Target, a DUF2093 domain-containing protein from Pseudomonadota: MADIQGLAVLHYDTPHFDVVRPGQFVLCAVSGARIDLEDLKYWSAEFQEAYRGPEEATRSFLEHRGAGFR

Starting nanobody (VHH): EVQLVESGGGVVQPGGSLRLSCAASGFTFSRHTMYWYRQAAGIERELIASITSYGVTVYVDSVKGRFTISRDNSENTMYLQMNSLRAEDTGLYYCAKIKPSYYYDDSSSDPYDYWGQGTLVTVSS

Here is the predicted structure of the unmutated complex.
């Protein structure tokens, strides 16, 4: 169960992110796993979401690739 | 253009319930984290809940167990079910999302898409 008190809100860019709301961590958009900001390596600048690791990032990309994929 | 339209606010007695809606258009709703914020008079806007594209939810402690955020991607709509309302929940409620980096220079600009008019919730006895 995540505590919003420490939750950051970030604006993701490439290769950096900016802090919108200060905090210690974000959550993986896919799994809900806590990601401390110092460990954050995977995100989508297009959809403004973070991922715990390459598997979650790849899953998100494949499942959400463009509204026009169909 | 991005549009977020809040609705469902009203006047309710303490202990009552309201369901807020956020109708979205102009972006791929299903792929974005969405946020609910509220603002009471004389206080800065505060984040109260968020929901990711995969349905992961987060709540501020003051609303945990009372509020439920949800989304219907087929209707491009996010909801906030508010139960056991208290006087301290009074305020304007806004939905928002963060702009994609590719559309705007982000360093000095507000990174949020859309702080519309909000929807007013008043909890009074």

Numbering is sequential along each chain and follows no antibody scheme. All structures and outcomes here came from computed predictions of the interface, and no affinity was measured.

In the starting model, CDR2 lay against the target's Ala29–Val30 loop and the helix carrying Arg59, Glu63 and His64. CDR1 met the target loop from Glu46 to Glu49, while CDR3 reached from that loop to the strand residues Val9, His11 and Val20. The nanobody framework touched target Ile4 and Arg21.

## Mutant 1: S53F+S101G+Y102D

Binder Ser53 hydrogen-bonded to target Glu49, Ser101 bonded to target Asp13 and Ala45, and Tyr102 rested on target Glu46. Predicted affinity fell with the three replaced. Phe53 touched Glu49 without bonding to it, Gly101 kept only the backbone bond to Ala45, and Asp102 made a backbone bond to Asp13 but brought two negative charges together. Lost bonds and repulsion could both have contributed.

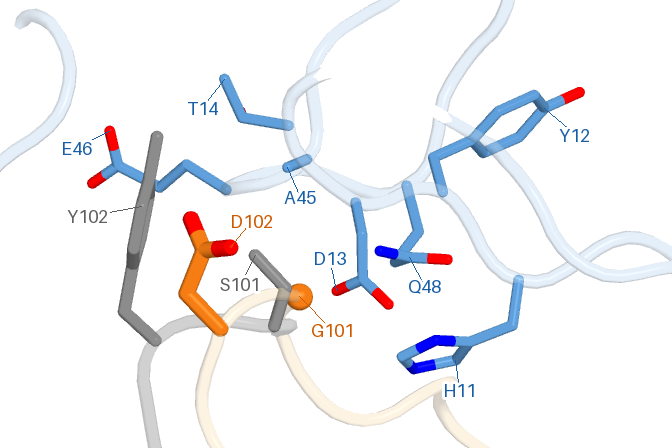
S101G and Y102D near target Asp13, Ala45 and Glu46, with old side chains gray, new ones orange and target residues blue. Each close-up shows one of several predicted models, with close polar atoms joined by dashes; a bond that most other predictions lack is treated as absent in the text.

## Mutant 2: S30Y+Y54N+Y102H

Binder Tyr54 lay against target Val30 and the helix, hydrogen-bonding to Glu63. Binder Tyr102 touched target Glu46, and Ser30 had no steady partner. By the model, this mutant was far less likely to bind. It could not be placed reliably, but losing the well-embedded Tyr54 ring is a plausible cause.

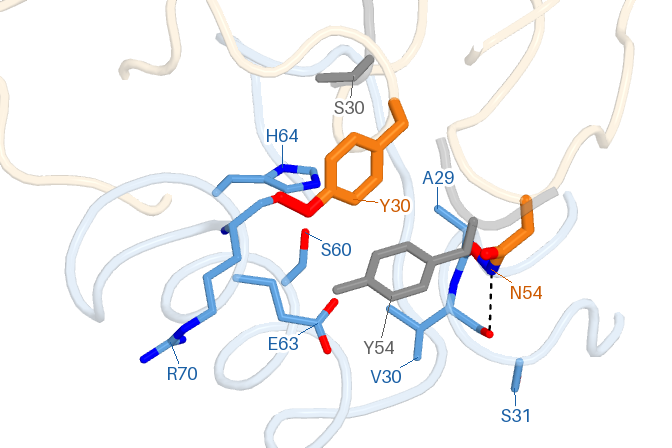
Y54N and S30Y, with target Val30, Glu63, His64 and Arg70.

## Mutant 3: K99G

Binder Lys99 hydrogen-bonded to target His11 and Gln48 through its backbone. Glycine here was expected to reduce affinity, and no dependable pose emerged. Glycine can make the same backbone bonds, so its extra flexibility may have loosened the CDR3 shape that presented them.

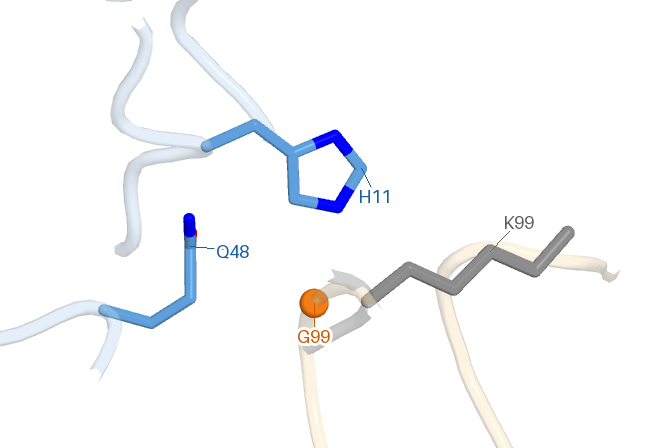
K99G beside target His11 and Gln48.

## Mutant 4: V58A

Val58, in CDR2, sat against target Ile4 and Leu7. Predicted affinity rose with alanine, and this became the best design so far. Ala58 only grazed target Leu7 and Leu27, while binder Val56 gained contact with Leu27. The smaller side chain may have let CDR2 settle more comfortably.

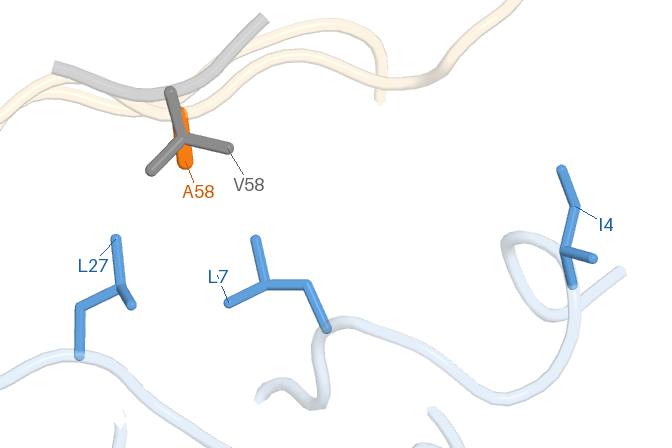
V58A among target Ile4, Leu7 and Leu27.

## Mutant 5: V56W

Nearby in CDR2, Val56 touched target Leu27 and Gly32. Tryptophan left predicted affinity about the same and was not kept. It hydrogen-bonded to the target's Val30 backbone and covered Ser31 and Gly32, but gave up Leu27, so gains and losses may have cancelled.

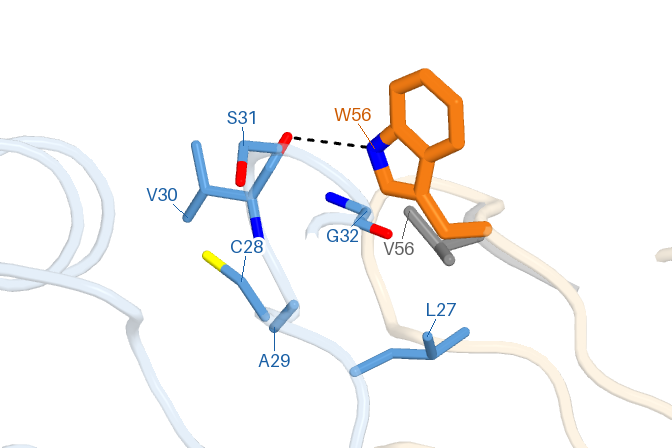
V56W along the target stretch from Leu27 to Gly32.

## Mutant 6: H32W+T52F+D105Y

Binder His32 touched target Phe47, Thr52 hydrogen-bonded to the target's Ala29 backbone, and Asp105 had no stable contact. Predicted affinity dropped sharply, and the model found no convincing pose. Phenylalanine lacks threonine's hydroxyl, and the larger rings at 32 and 52 may have crowded the interface, though no mutation was tested alone.

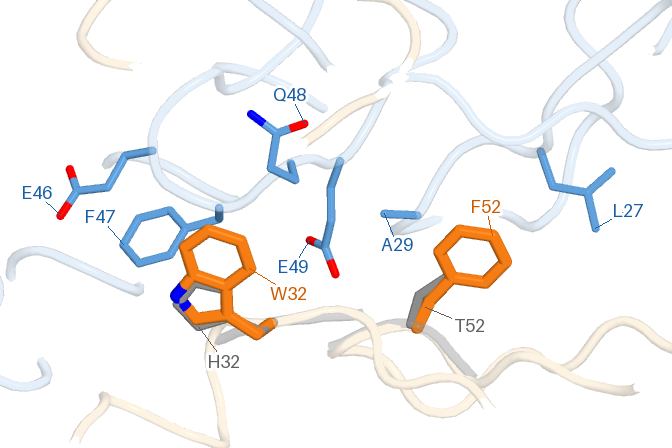
T52F and H32W laid onto the earlier design's pose, near target Ala29 and Phe47.

## Mutant 7: R31M

Arg31, in CDR1, leaned on target Phe47 and His64 and hydrogen-bonded to the His64 backbone. The mutant was about as likely to bind, by the model, and was not carried forward. Met31 touched both residues plus target Ala67, suggesting that a long nonpolar chain could stand in for arginine here.

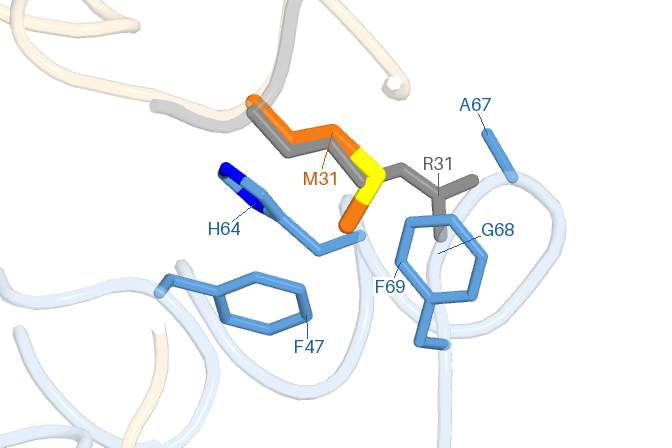
R31M beside target Phe47, His64 and Ala67.

## Mutant 8: F29Y+V56W+D113W

Neither Phe29 in CDR1 nor Asp113 in CDR3 had a steady contact, while binder Val56 touched target Leu27 and Gly32. The combination was expected to enhance affinity and joined V58A in the best design so far.

Trp113 covered target Val9 and Val20, Trp56 again bonded to the target's Val30 backbone, and Tyr29 had no regular partner. Binder Tyr112 also gained target His11 and Asp18, and Tyr102 bonded to target Glu46. Since V56W alone had been neutral, an aromatic ring over the two hydrophobic valines is an attractive explanation, although D113W was not isolated.

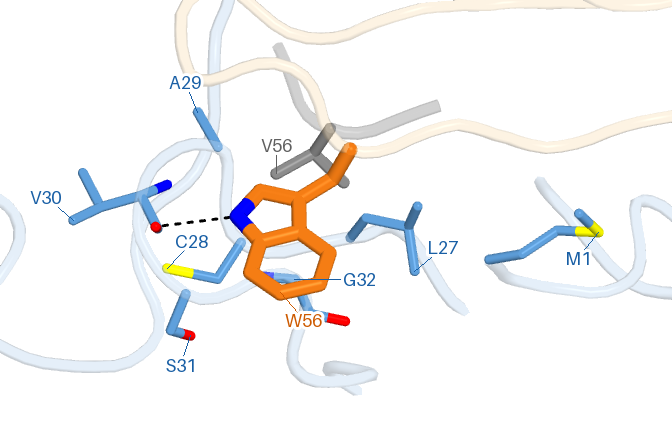
V56W with target Val30, Ser31 and Gly32.

## Mutant 9: T28R+I98T+K99H

Binder Ile98 nestled against target Val9, His11 and Gln48, the Lys99 backbone bonded to the latter two, and Thr28 had no consistent contact. Predicted affinity went down. His99 preserved the backbone bonds, but Thr98 only brushed its neighbours, as did Arg28 near target His64. A smaller, polar residue at 98 probably filled the space less well.

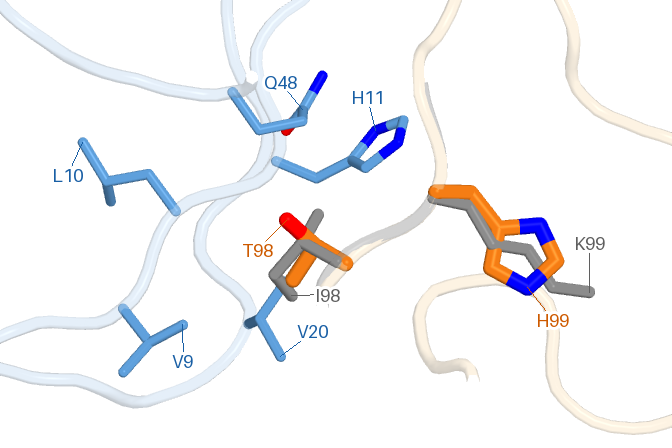
I98T and K99H against target Val9, His11 and Gln48.

## Mutant 10: H32W+T33D+S53F

Binder His32 contacted target Phe47, while Thr33 and Ser53 both hydrogen-bonded to target Glu49. The model rated this mutant much less likely to bind and gave no trustworthy pose. Surrounding Glu49 with an acid and a nonpolar ring in place of two hydroxyls was probably unfavorable, and Trp32 may have added crowding.

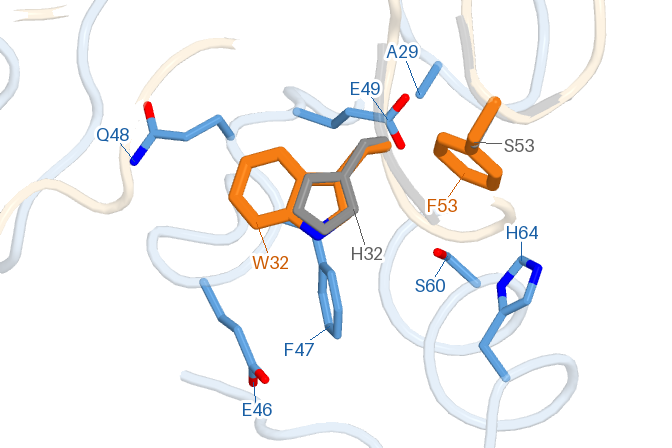
S53F and H32W laid onto the earlier design's pose, with target Phe47, Glu49 and His64.

## Mutant 11: S101V

Ser101, in CDR3, touched target Asp13 and Ala45 and shared a backbone hydrogen bond with Ala45. Predicted affinity hardly moved, so serine stayed. Val101 kept both contacts without the bond, which suggests that the bond was worth little or was compensated for.

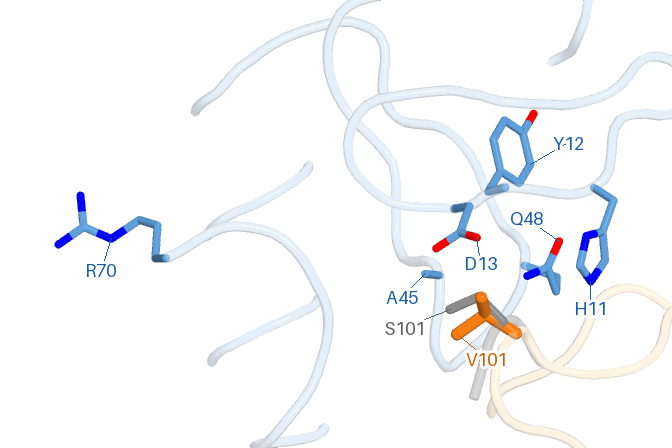
S101V near target Asp13 and Ala45.

## Mutant 12: S53G

Binder Ser53 held target Glu49 through both its backbone and its hydroxyl. Glycine was expected to reduce affinity. It made no lasting contact, and binder Thr33 lost its bonds to Glu49 too. Binder Arg31 formed a salt bridge with that glutamate, but this apparently could not replace the small hydrogen-bond network.

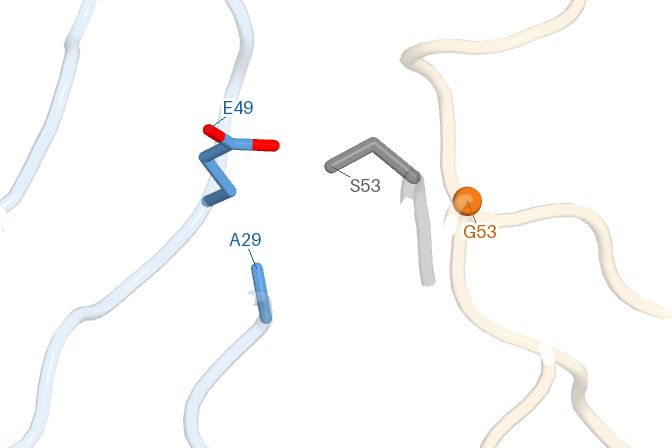
S53G with target Ala29 and Glu49.

## Mutant 13: Y54E

Binder Tyr54 rested on target Ala29, Val30 and Glu63, hydrogen-bonding to the last. This single mutation sent predicted affinity steeply down. Glu54 retained only the Ala29 contact and put its negative charge near Glu63, so it probably combined lost packing with repulsion.

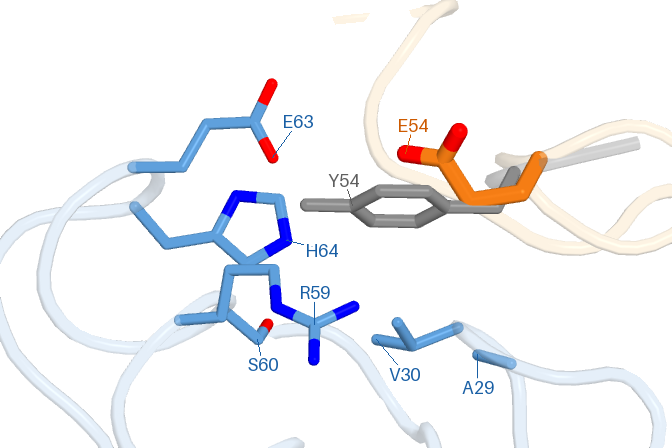
Y54E among target Ala29, Val30 and Glu63.

## Mutant 14: H32K+M34S+D106S

Binder His32 touched target Phe47, whereas Met34 in CDR1 and Asp106 in CDR3 had no steady target contacts. The mutant was more likely to bind, by the model, and all three mutations entered the best design so far.

Lys32 only skimmed target Phe47 and Gln48, and neither serine engaged the target. However, binder Tyr29 took over target Phe47 and His64 from Arg31 and hydrogen-bonded to target Glu46. The new residues' own contacts did not explain the gain, which may have come from a rearranged CDR1.

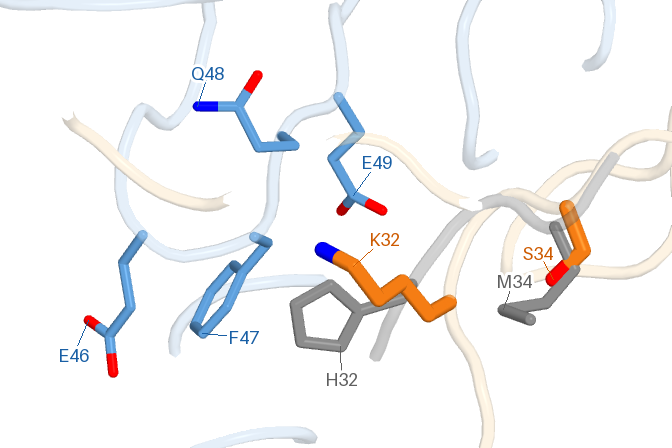
H32K and M34S, with the target loop from Glu46 to Glu49.

## Mutant 15: W56N+I98Q+K99N

Binder Trp56 lay along target Val30 to Gly32, Ile98 contacted target Val9, His11, Val20 and Gln48, and the Lys99 backbone bonded to His11. A large fall in predicted affinity followed.

Asn56 bonded to the target backbone at Ala29 and Val30, Gln98 did so at Leu10, and Asn99 kept the His11 bond. Yet position 98 lost its packing against both valines and His11, and binder Ser30 lost its bonds to target Phe69. The added hydrogen bonds apparently could not pay for those losses.

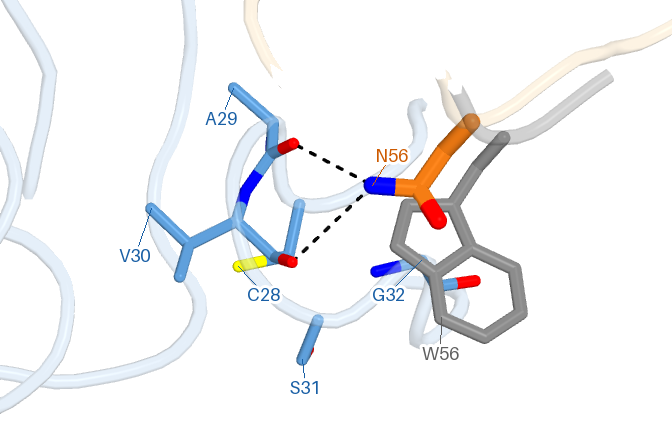
W56N beside target Ala29, Val30 and Gly32.

## Mutant 16: S30A+Y54R+Y102H

Binder Ser30 bonded to the target's Phe69 backbone, Tyr54 sat between target Val30 and the helix, and Tyr102 touched target His11. These mutations were expected to reduce affinity greatly.

Ala30 lost contact, and His102 bonded to target Asp13. Arg54 formed a salt bridge with target Glu63 but also approached the target's positive Arg59. With both charges lining this site, a neutral aromatic residue plausibly suited it better than either glutamate or arginine, though the other mutations may share the blame.

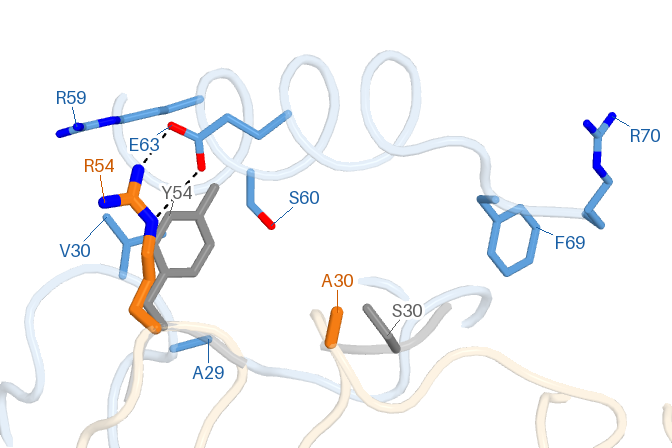
Y54R and S30A, with target Arg59, Glu63 and Phe69.

## Mutant 17: R31S+T52F+P100R

Binder Arg31 touched target Phe69, Thr52 bonded to the target's Ala29 backbone, and the Pro100 backbone bonded to target His11. Binding became far less likely, by the model.

Phe52 traded Ala29 for target Leu27, and Ser31 made only glancing contacts. Arg100 formed a salt bridge with target Glu46, while binder Tyr29 lost its bond to Glu46 and its packing on target Phe47 and His64. Arginine may have displaced Tyr29, and losing the Thr52 hydroxyl was again a possible cause.

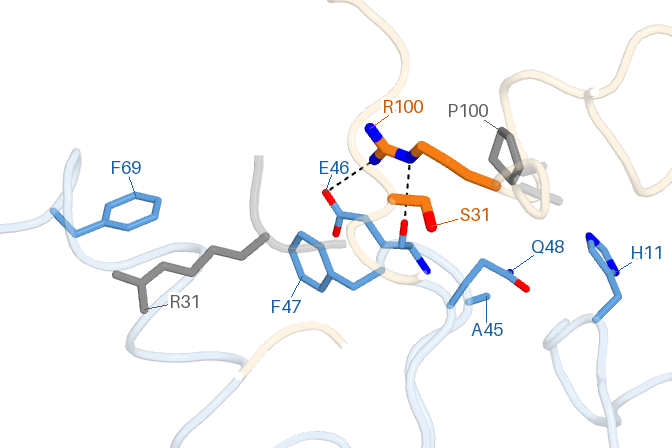
P100R and R31S near target His11, Glu46, Phe47 and Phe69.

## The resulting design

The overall best was mutant 14, carrying F29Y+H32K+M34S+V56W+V58A+D106S+D113W. Its predicted affinity was far above that of the start, and its interface was modelled with confidence.

Final sequence: EVQLVESGGGVVQPGGSLRLSCAASGFTYSRKTSYWYRQAAGIERELIASITSYGWTAYVDSVKGRFTISRDNSENTMYLQMNSLRAEDTGLYYCAKIKPSYYYDSSSSDPYWYWGQGTLVTVSS

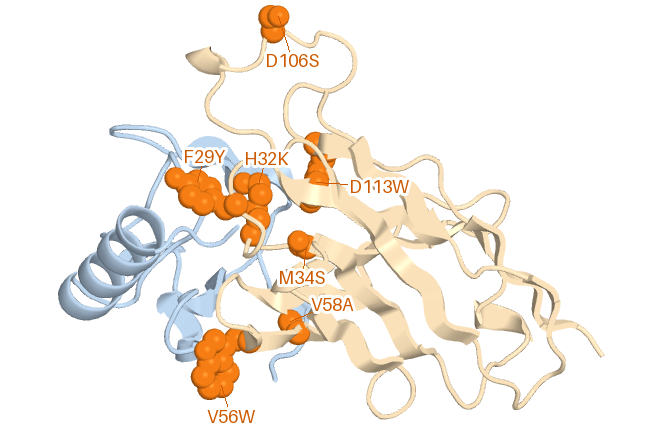
The whole final complex, with the target pale blue, the binder pale orange and side chains that differ from the start as orange spheres.

## What this target wants

In CDR2, the predictions favored Tyr54 between the target's Val30 loop and Glu63 helix, and a small hydroxyl residue at 53 for target Glu49. Single mutations supported both. They also favored alanine over valine at 58 and, less directly, Thr52 against the target's Ala29 backbone.

In CDR3, they favored hydrophobic cover for target Val9 and Val20, supplied by Ile98 and Trp113, and a backbone at 99 positioned to bond with target His11. In CDR1, Tyr29 ended up against target Glu46, Phe47 and His64. The evidence for binder positions 29, 98 and 113 came only from combined mutations, while 31, 56 and 101 each tolerated a single substitution.

The predictions argued against glycine at binder positions 53 or 99, charge at 54, bulky rings at 32, 52 or 53, polar replacements for Ile98, and acids facing target Asp13 or Glu49. A new hydrogen bond or salt bridge was generally a poor trade when existing packing or bonds were lost along with it.